# Antibody replacements against a bacterial PIN domain-containing protein

Target, a bacterial PIN domain-containing protein: MKALVDTNIIIDALTGREPFREAAEEIFMLAANQIEDLYITASSAIDIYYLIRKHLHDSEQAKNAISKLFELFYILDVTSEDCRQALLLDIKDYEDAVISCCASCNQMDYIVTRNIKDYNESKIKAVLPDEFIKFVSGEE

Starting antibody Fv, numbered sequentially along each chain: VH: EVTLKESGPALVKPTQTLTLTCTFSGFPFVNPFVGLGWIRQPPGKALEWLANIDFTDDKQYNPSLKNRLTISKDTSKNQVVLTMTNMDPVDTATYYCARLFIYVIIVWGQGTMVTVSS VL: DIQMTQSPSSLSASVGDRVTITCLASEDISDNLAWYQQKPGKAPKLLIYAADDLESGVPSRFSGSGSGTDYTLTISSLQPEDFATYYCQQYNRYPTTFGGGTKVEIK

Here is the predicted structure of the unmutated complex.
Amino acid sequence: MKALVDTNIIIDALTGREPFREAAEEIFMLAANQIEDLYITASSAIDIYYLIRKHLHDSEQAKNAISKLFELFYILDVTSEDCRQALLLDIKDYEDAVISCCASCNQMDYIVTRNIKDYNESKIKAVLPDEFIKFVSGEE
Amino acid sequence: EVTLKESGPALVKPTQTLTLTCTFSGFPFVNPFVGLGWIRQPPGKALEWLANIDFTDDKQYNPSLKNRLTISKDTSKNQVVLTMTNMDPVDTATYYCARLFIYVIIVWGQGTMVTVSS
Amino acid sequence: DIQMTQSPSSLSASVGDRVTITCLASEDISDNLAWYQQKPGKAPKLLIYAADDLESGVPSRFSGSGSGTDYTLTISSLQPEDFATYYCQQYNRYPTTFGGGTKVEIK
């Protein structure tokens, strides 16, 4: 099972943002233990680097931190075609539309996000972090 | 909840090696921006950082003590271990295990007092 | 190593007083500074990080300010539970270093 993890989920885990932290940390555990193939987009990596630099004013240490993230998650290319196709989707937030196109092009099974409504028109099914964890753990 | 519990000897003789163990629980040690480390505080004196380790086994040591310090982890036991060689009475301090987020200490253990004397 | 000079080393204050503690770094630390509170026999507790960001659950009477080499912790209206020792920490580069502490005592 291949899942693309929304940038906000990654940020929730990295910054410890309540009430979302615990579910996001379990997503990280799935990646670290290689239980599932978990992905982020190249554009998410840039956003996360910017977040690190807001808290830590040292480019070398920020690069080191981002390189450790790449040990947990596979990184998907965001292509010009993803960007162009995103304009054709009926998804209000353009960045979410690009993520949807990237997920479809790379044959993801799910997009893991807190904002299911943002992906209503996506070809790839959006799921909440808790729902994804439940699927993976084989509830009951 | 997040807990950090230090264990080790309360008394060490000069020249001996100190081994301290931090047993952690309540969080997965997989966040690349989270580290575990050690800080000490001599009685009535300032805090001094000793060492950090993260889940990728990246390690950092206080340069003034690097020849004396070794940090390691055993993730199967949820433990981080510090060894400090050639102990001296000036090393008498409370030793804290710490959980760091991007180098800021967010959780401290209760601390363990280590006295170095003949 | 970056030396952190904290002042005053101690102060006496009454409940309701405004208290100001300063921390001077030996070089620019780019707001990579945290403040901790330590009560006797207890481990330190994080109050502020990134010079002015309040940690979750910390009362709003605590605030941080400053930039470059000069940083300040302010308690706007001192409460009985605020009598403690306060430390600054720079995390701009290794080794991370701490100020000498400021003991806030009841007048």

Every structure and outcome here is a computed prediction, untested by experiment.

## Design 1

Indicate whether heavy D54L with light Y94K raises, lowers or preserves the starting design's predicted binding.

Result: The pair lowers predicted binding sharply. Heavy D54 in CDR-H2 forms a salt bridge with target K68, which leucine cannot do, and the variant has no reliable pose. The lost charge is a plausible cause, although the replacement at light 94, which has no steady contact beforehand, may contribute.

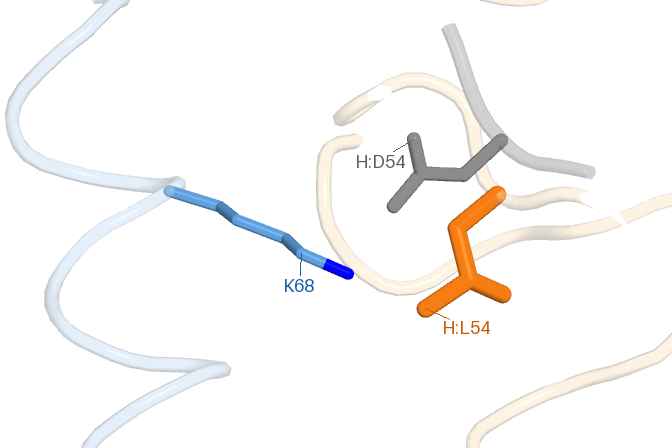
Heavy D54L laid onto the starting pose beside target K68, with the old side chain gray, the new orange and the target blue. The close-ups each come from a single predicted structure, whose polar contacts are dashed; some don't hold up in repeat predictions, and the text doesn't count them.

## Design 2

Comment on whether heavy Y103Q with light Y94L favours or disfavours modelled binding.

Result: It does neither, so the start remains the running best. Heavy Y103 in CDR-H3 rests against target L56 and Q61 and hydrogen-bonds to the latter, whereas glutamine only grazes Q61. Light 94 still makes no steady contact. A new hydrogen bond from heavy N31 to the target L14 backbone may compensate.

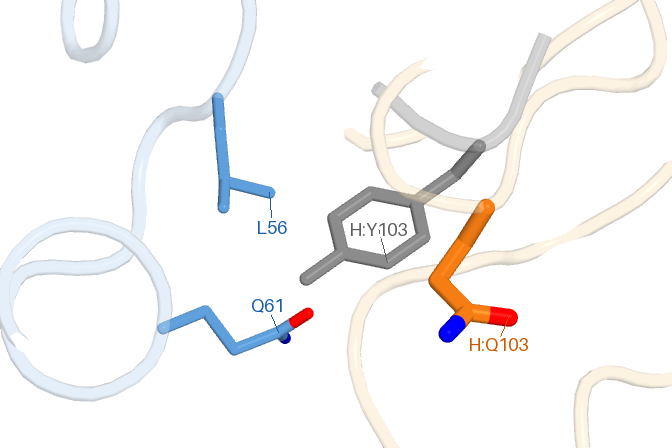
Heavy Y103Q with target L56 and Q61.

## Design 3

If the running best acquires heavy I102L, which way is binding expected to move?

Result: Upward, most likely, and the replacement is kept. Isoleucine at this CDR-H3 position touches only target L56, while leucine also reaches L14 and H55. Branching farther from the backbone seems to fit this largely nonpolar patch better, despite some contacts lost elsewhere.

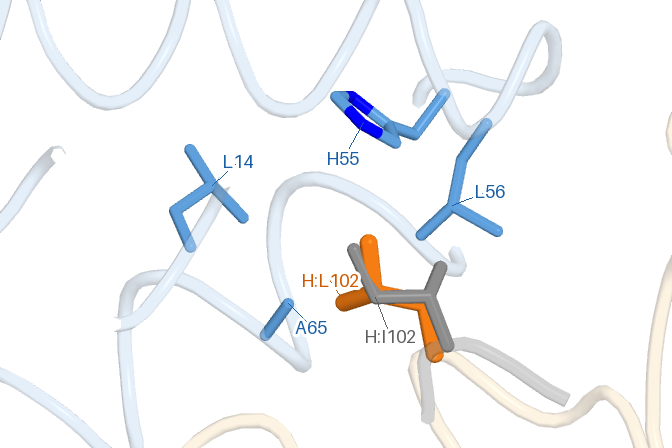
Heavy I102L with target L14, H55, L56 and A65.

## Design 4

Is predicted binding lower or higher after heavy F33V and F55Q?

Result: Lower, so neither is kept. Heavy F33 in CDR-H1 lies against target I10, L14 and I52; the smaller valine meets L14 and A65. In CDR-H2, glutamine gives up heavy F55's contact with target L72. Either loss of hydrophobic packing could explain the decline.

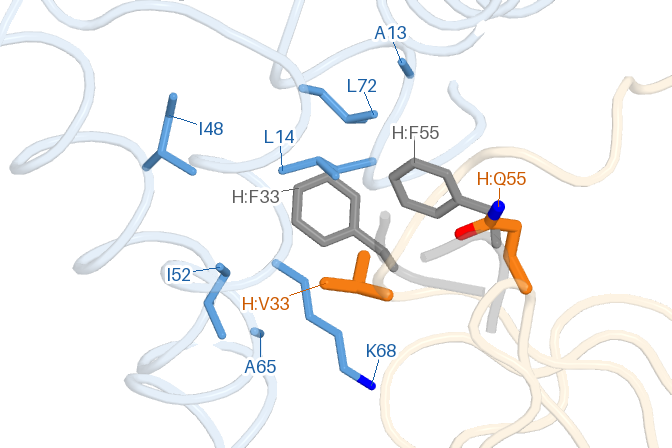
Heavy F33V and F55Q with target A13, L14, I48, I52, A65, K68 and L72.

## Design 5

True or false: with heavy P32G, the antibody is predicted to bind less well than the running best.

Result: True, and by a wide margin. Heavy P32 in CDR-H1 nestles among target F28, K68, L69 and L72, and the glycine variant cannot be placed with confidence. Removing the ring probably costs both nonpolar packing and loop rigidity.

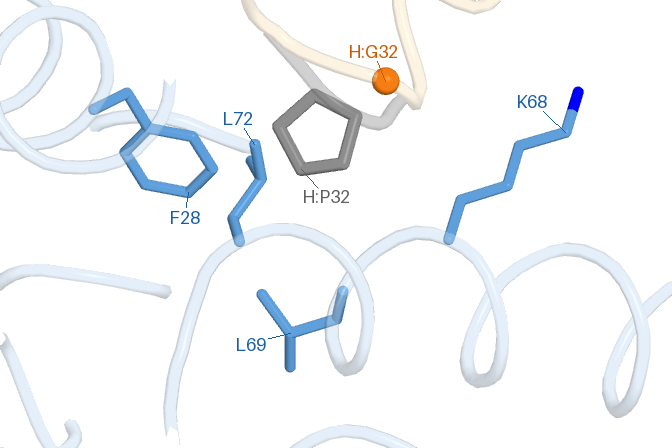
Heavy P32G with target F28, K68, L69 and L72.

## Design 6

Tell me whether heavy P32R with light S30Y affects modelled binding.

Result: It seems to: modelled binding weakens greatly. No dependable pose emerges. A long, charged arginine probably suits the proline's site poorly, among nonpolar side chains and target K68. Light S30 in CDR-L1 only brushes target H57, but an effect of tyrosine there cannot be excluded.

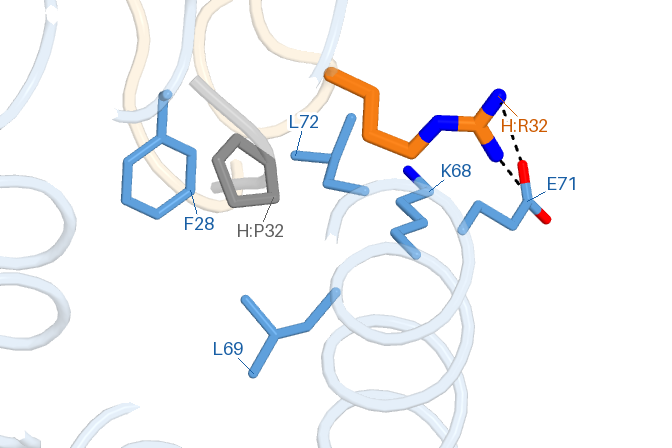
Heavy P32R with target F28, K68, L69, E71 and L72.

## Design 7

Indicate whether heavy F33N raises, lowers or preserves predicted binding.

Result: It lowers it severely. Phenylalanine covers target I10, L14 and I52, whereas the asparagine variant finds no convincing pose. A small polar amide is presumably a poor match for these hydrocarbon side chains, which offer it no hydrogen bonds.

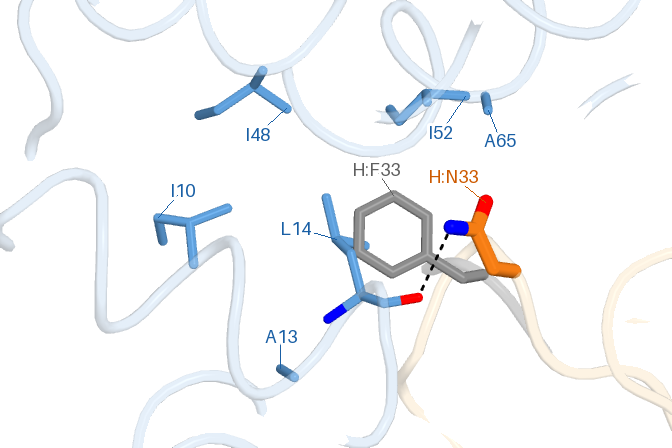
Heavy F33N with target I10, A13, L14, I48, I52 and A65.

## Design 8

Comment on whether heavy P28L with light N92D favours or disfavours computed binding.

Result: It favours computed binding, and both replacements join the running best. Heavy P28 in CDR-H1 touches E25 and M29 on a target helix. Leucine adds target E26 and a backbone hydrogen bond to E25, plausibly because it has the amide hydrogen that proline lacks. Light 92 in CDR-L3 keeps its backbone hydrogen bond to target Q61 but now brings a negative charge near target D58, so the heavy replacement looks the likelier contributor.

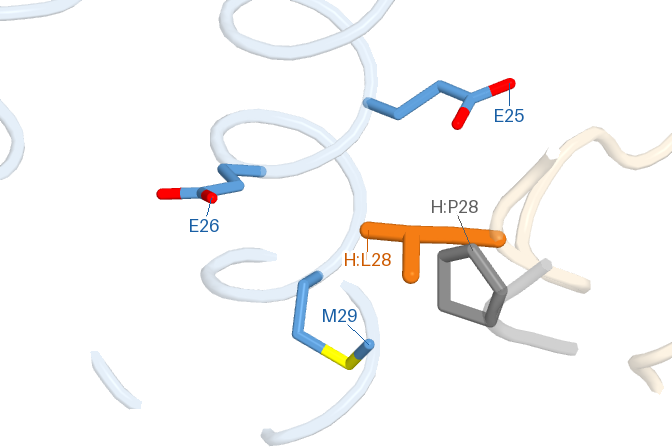
Heavy P28L with target E25, E26 and M29.

## Design 9

Suppose the running best acquires heavy G26D and F27L. Which way does predicted binding move?

Result: Downward, most likely, so both are dropped. Heavy G26's backbone hydrogen bond to target R21 gives way to a glancing contact, despite aspartate's complementary charge. Heavy 27 loses its faint contact with that arginine, and heavy L28 its hydrogen bond to target E25. Together these suggest a shift in this stretch of CDR-H1.

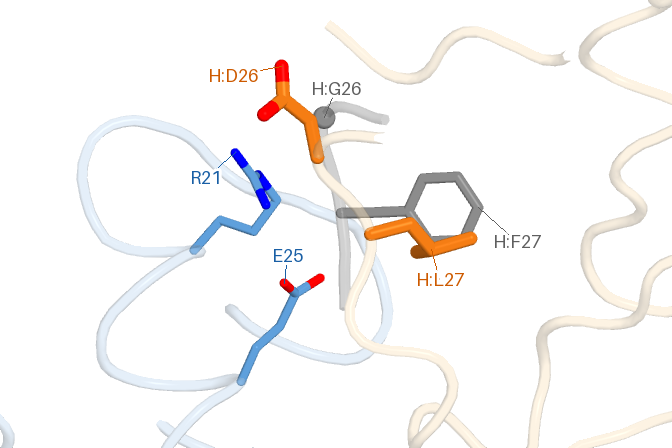
Heavy G26D and F27L with target R21 and E25.

## Design 10

Is modelled binding lower or higher after heavy F101Y and I106Y?

Result: Higher, and both CDR-H3 replacements are carried forward. Heavy I106 has no steady contact, but tyrosine there lies against target H55 and hydrogen-bonds to it. Heavy 101 keeps target H55 while losing its packing against L14. Tyrosine's ring and hydroxyl suit a histidine, which may explain the gain, though neither replacement is tested alone.

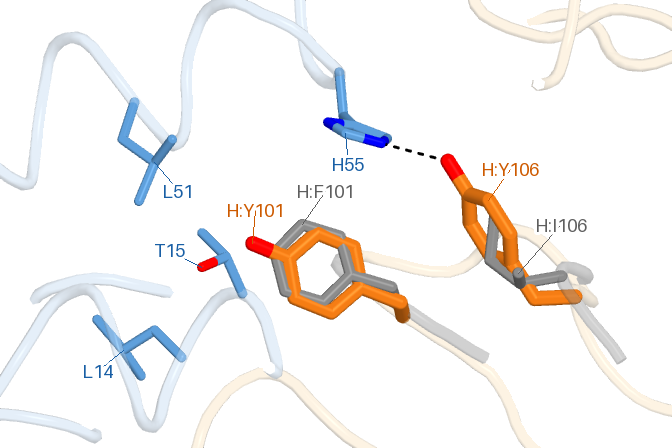
Heavy F101Y and I106Y with target L14, T15, L51 and H55.

## Design 11

True or false: with heavy G26Q, the antibody is predicted to bind less well than the running best.

Result: True, predicted binding weakens. The backbone hydrogen bond to target R21 survives, and heavy Y101 gains one to the target L14 backbone, so the contacts do not explain the loss. Taken with design 9, it suggests that the loop benefits from glycine's backbone freedom.

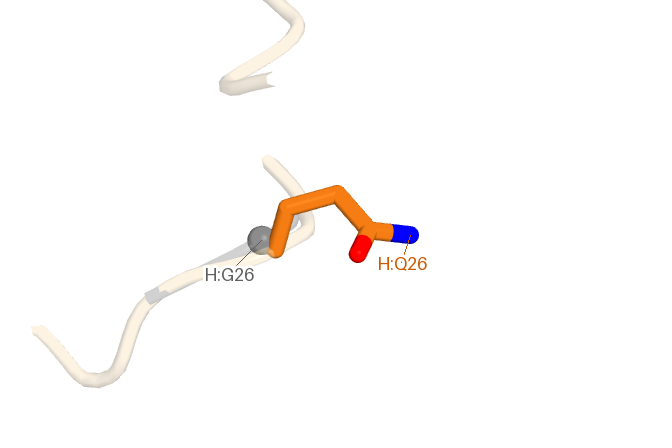
Heavy G26Q, with no target residue close enough to draw.

## Design 12

Tell me whether heavy T56N with light Y49R affects computed binding.

Result: It doesn't appear to, and the running best stands. Heavy 56 in CDR-H2 trades packing against target E71 for a hydrogen bond to it. Light 49, in the framework, leans on target H55 as either tyrosine or arginine. Both positions keep their partners, which may be why little changes.

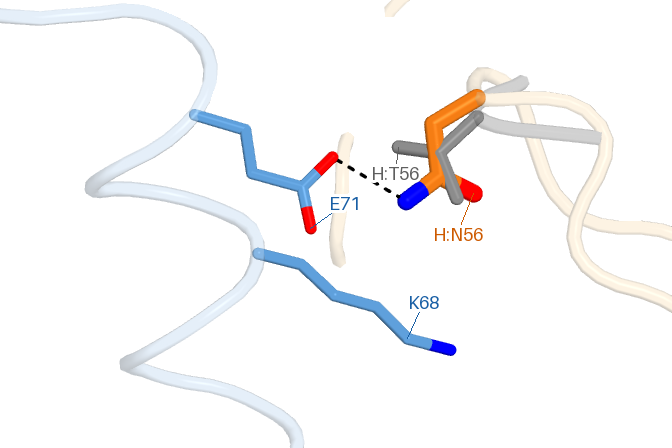
Heavy T56N with target K68 and E71.

## Design 13

Indicate whether heavy L28H with heavy F33M raises, lowers or preserves predicted binding.

Result: The pair lowers it and is set aside. Histidine gains a hydrogen bond to target E22 but loses contact with E26. Methionine retains target L14 and I52 while missing I48 and A65, which phenylalanine reaches in the running best. Reduced packing at either position may be responsible.

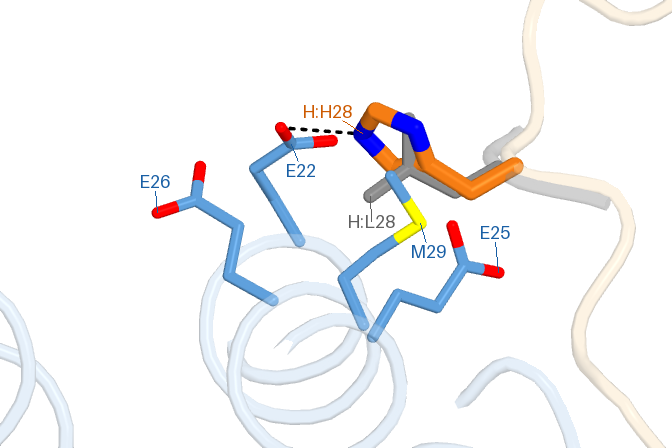
Heavy L28H with target E22, E25, E26 and M29.

## Design 14

Comment on whether light D92N favours or disfavours modelled binding.

Result: It does neither, so light D92 stays. Restoring asparagine removes the like charge near target D58 and preserves the backbone hydrogen bond to target Q61. That charge apparently matters little, which points to heavy P28L as the source of the gain in design 8.

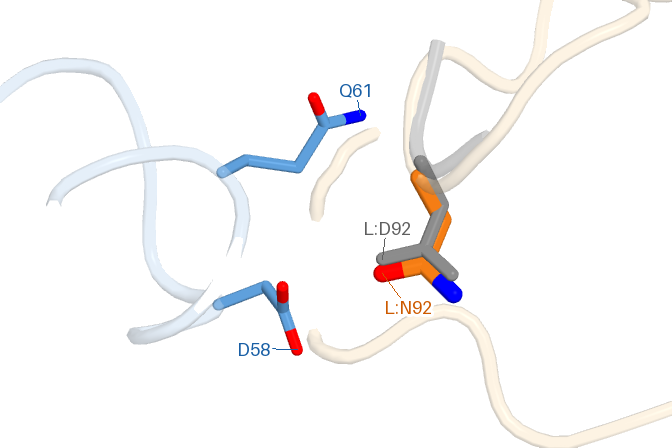
Light D92N with target D58 and Q61.

## Design 15

If the running best acquires heavy N31H and Y103K, which way is binding expected to move?

Result: Steeply downward, most likely. Heavy N31 in CDR-H1 hydrogen-bonds to the backbone of target A13 and L14. Histidine keeps only the A13 bond and presses against target A13 and F28, while neighbouring heavy P32 loses target L14, F28 and L72. Lysine at heavy 103 hydrogen-bonds to target Q61 but leaves L56. Since design 2 tolerates losing that tyrosine, the bulkier histidine may be displacing the proline, though the two effects are not separated.

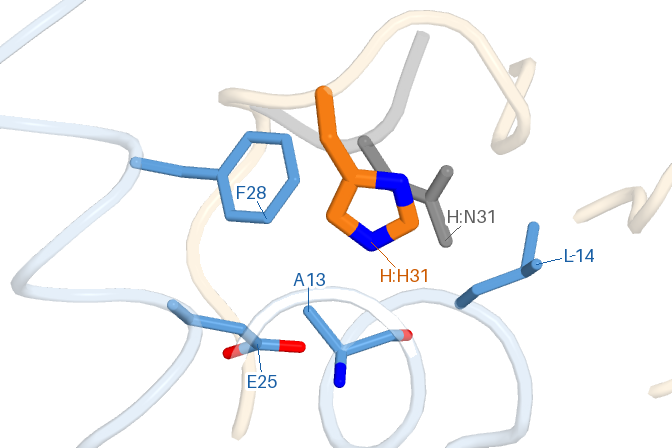
Heavy N31H with target A13, L14, E25 and F28.

## Design 16

Is predicted binding lower or higher after heavy F55R and light R93I?

Result: Neither; it is essentially the same, and the pair is not kept. Arginine at heavy 55 still meets target L72, perhaps through its hydrocarbon stem, although heavy T56 loses target E71. Light 93 in CDR-L3 only skims target Q61 with either side chain.

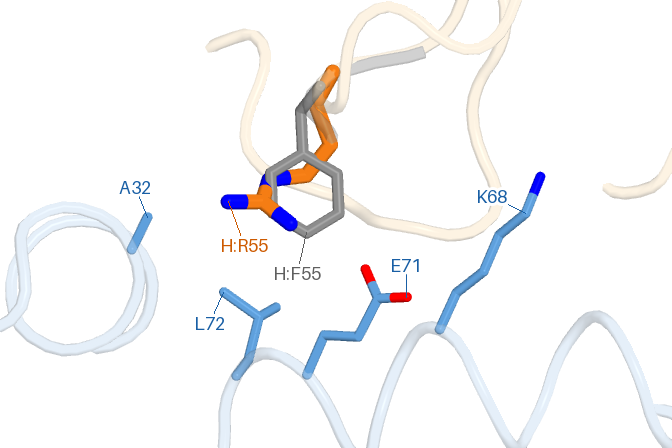
Heavy F55R with target A32, K68, E71 and L72.

## What the predictions favour

The overall best is design 10, predicted to bind far better than the start. It carries heavy P28L, F101Y, I102L and I106Y, with light N92D.

Its sequence: VH: EVTLKESGPALVKPTQTLTLTCTFSGFLFVNPFVGLGWIRQPPGKALEWLANIDFTDDKQYNPSLKNRLTISKDTSKNQVVLTMTNMDPVDTATYYCARLYLYVIYVWGQGTMVTVSS VL: DIQMTQSPSSLSASVGDRVTITCLASEDISDNLAWYQQKPGKAPKLLIYAADDLESGVPSRFSGSGSGTDYTLTISSLQPEDFATYYCQQYDRYPTTFGGGTKVEIK

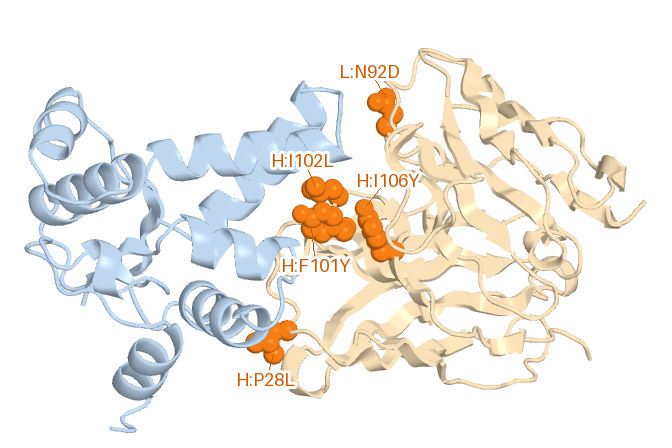
The final complex, with the target pale blue, the antibody pale orange and side chains differing from the start as orange spheres.

In CDR-H1, the predictions favour a rigid proline at heavy 32 and a large aromatic at heavy 33 against the target's nonpolar helical surface. Around them, they favour glycine at heavy 26, leucine at heavy 28 and probably a compact asparagine at heavy 31 to bond with the target backbone.

In CDR-H3, they favour leucine at heavy 102 and the tyrosine pair at heavy 101 and 106, gathered around target H55. An acidic heavy 54 facing target K68 also appears worth keeping. Heavy 55, 56 and 103 and light 49, 92, 93 and 94 each accept an alternative in at least one design.

The predictions argue against replacing heavy P32 or G26, making heavy F33 smaller or polar and, less certainly, enlarging heavy N31 or removing the charge of heavy D54.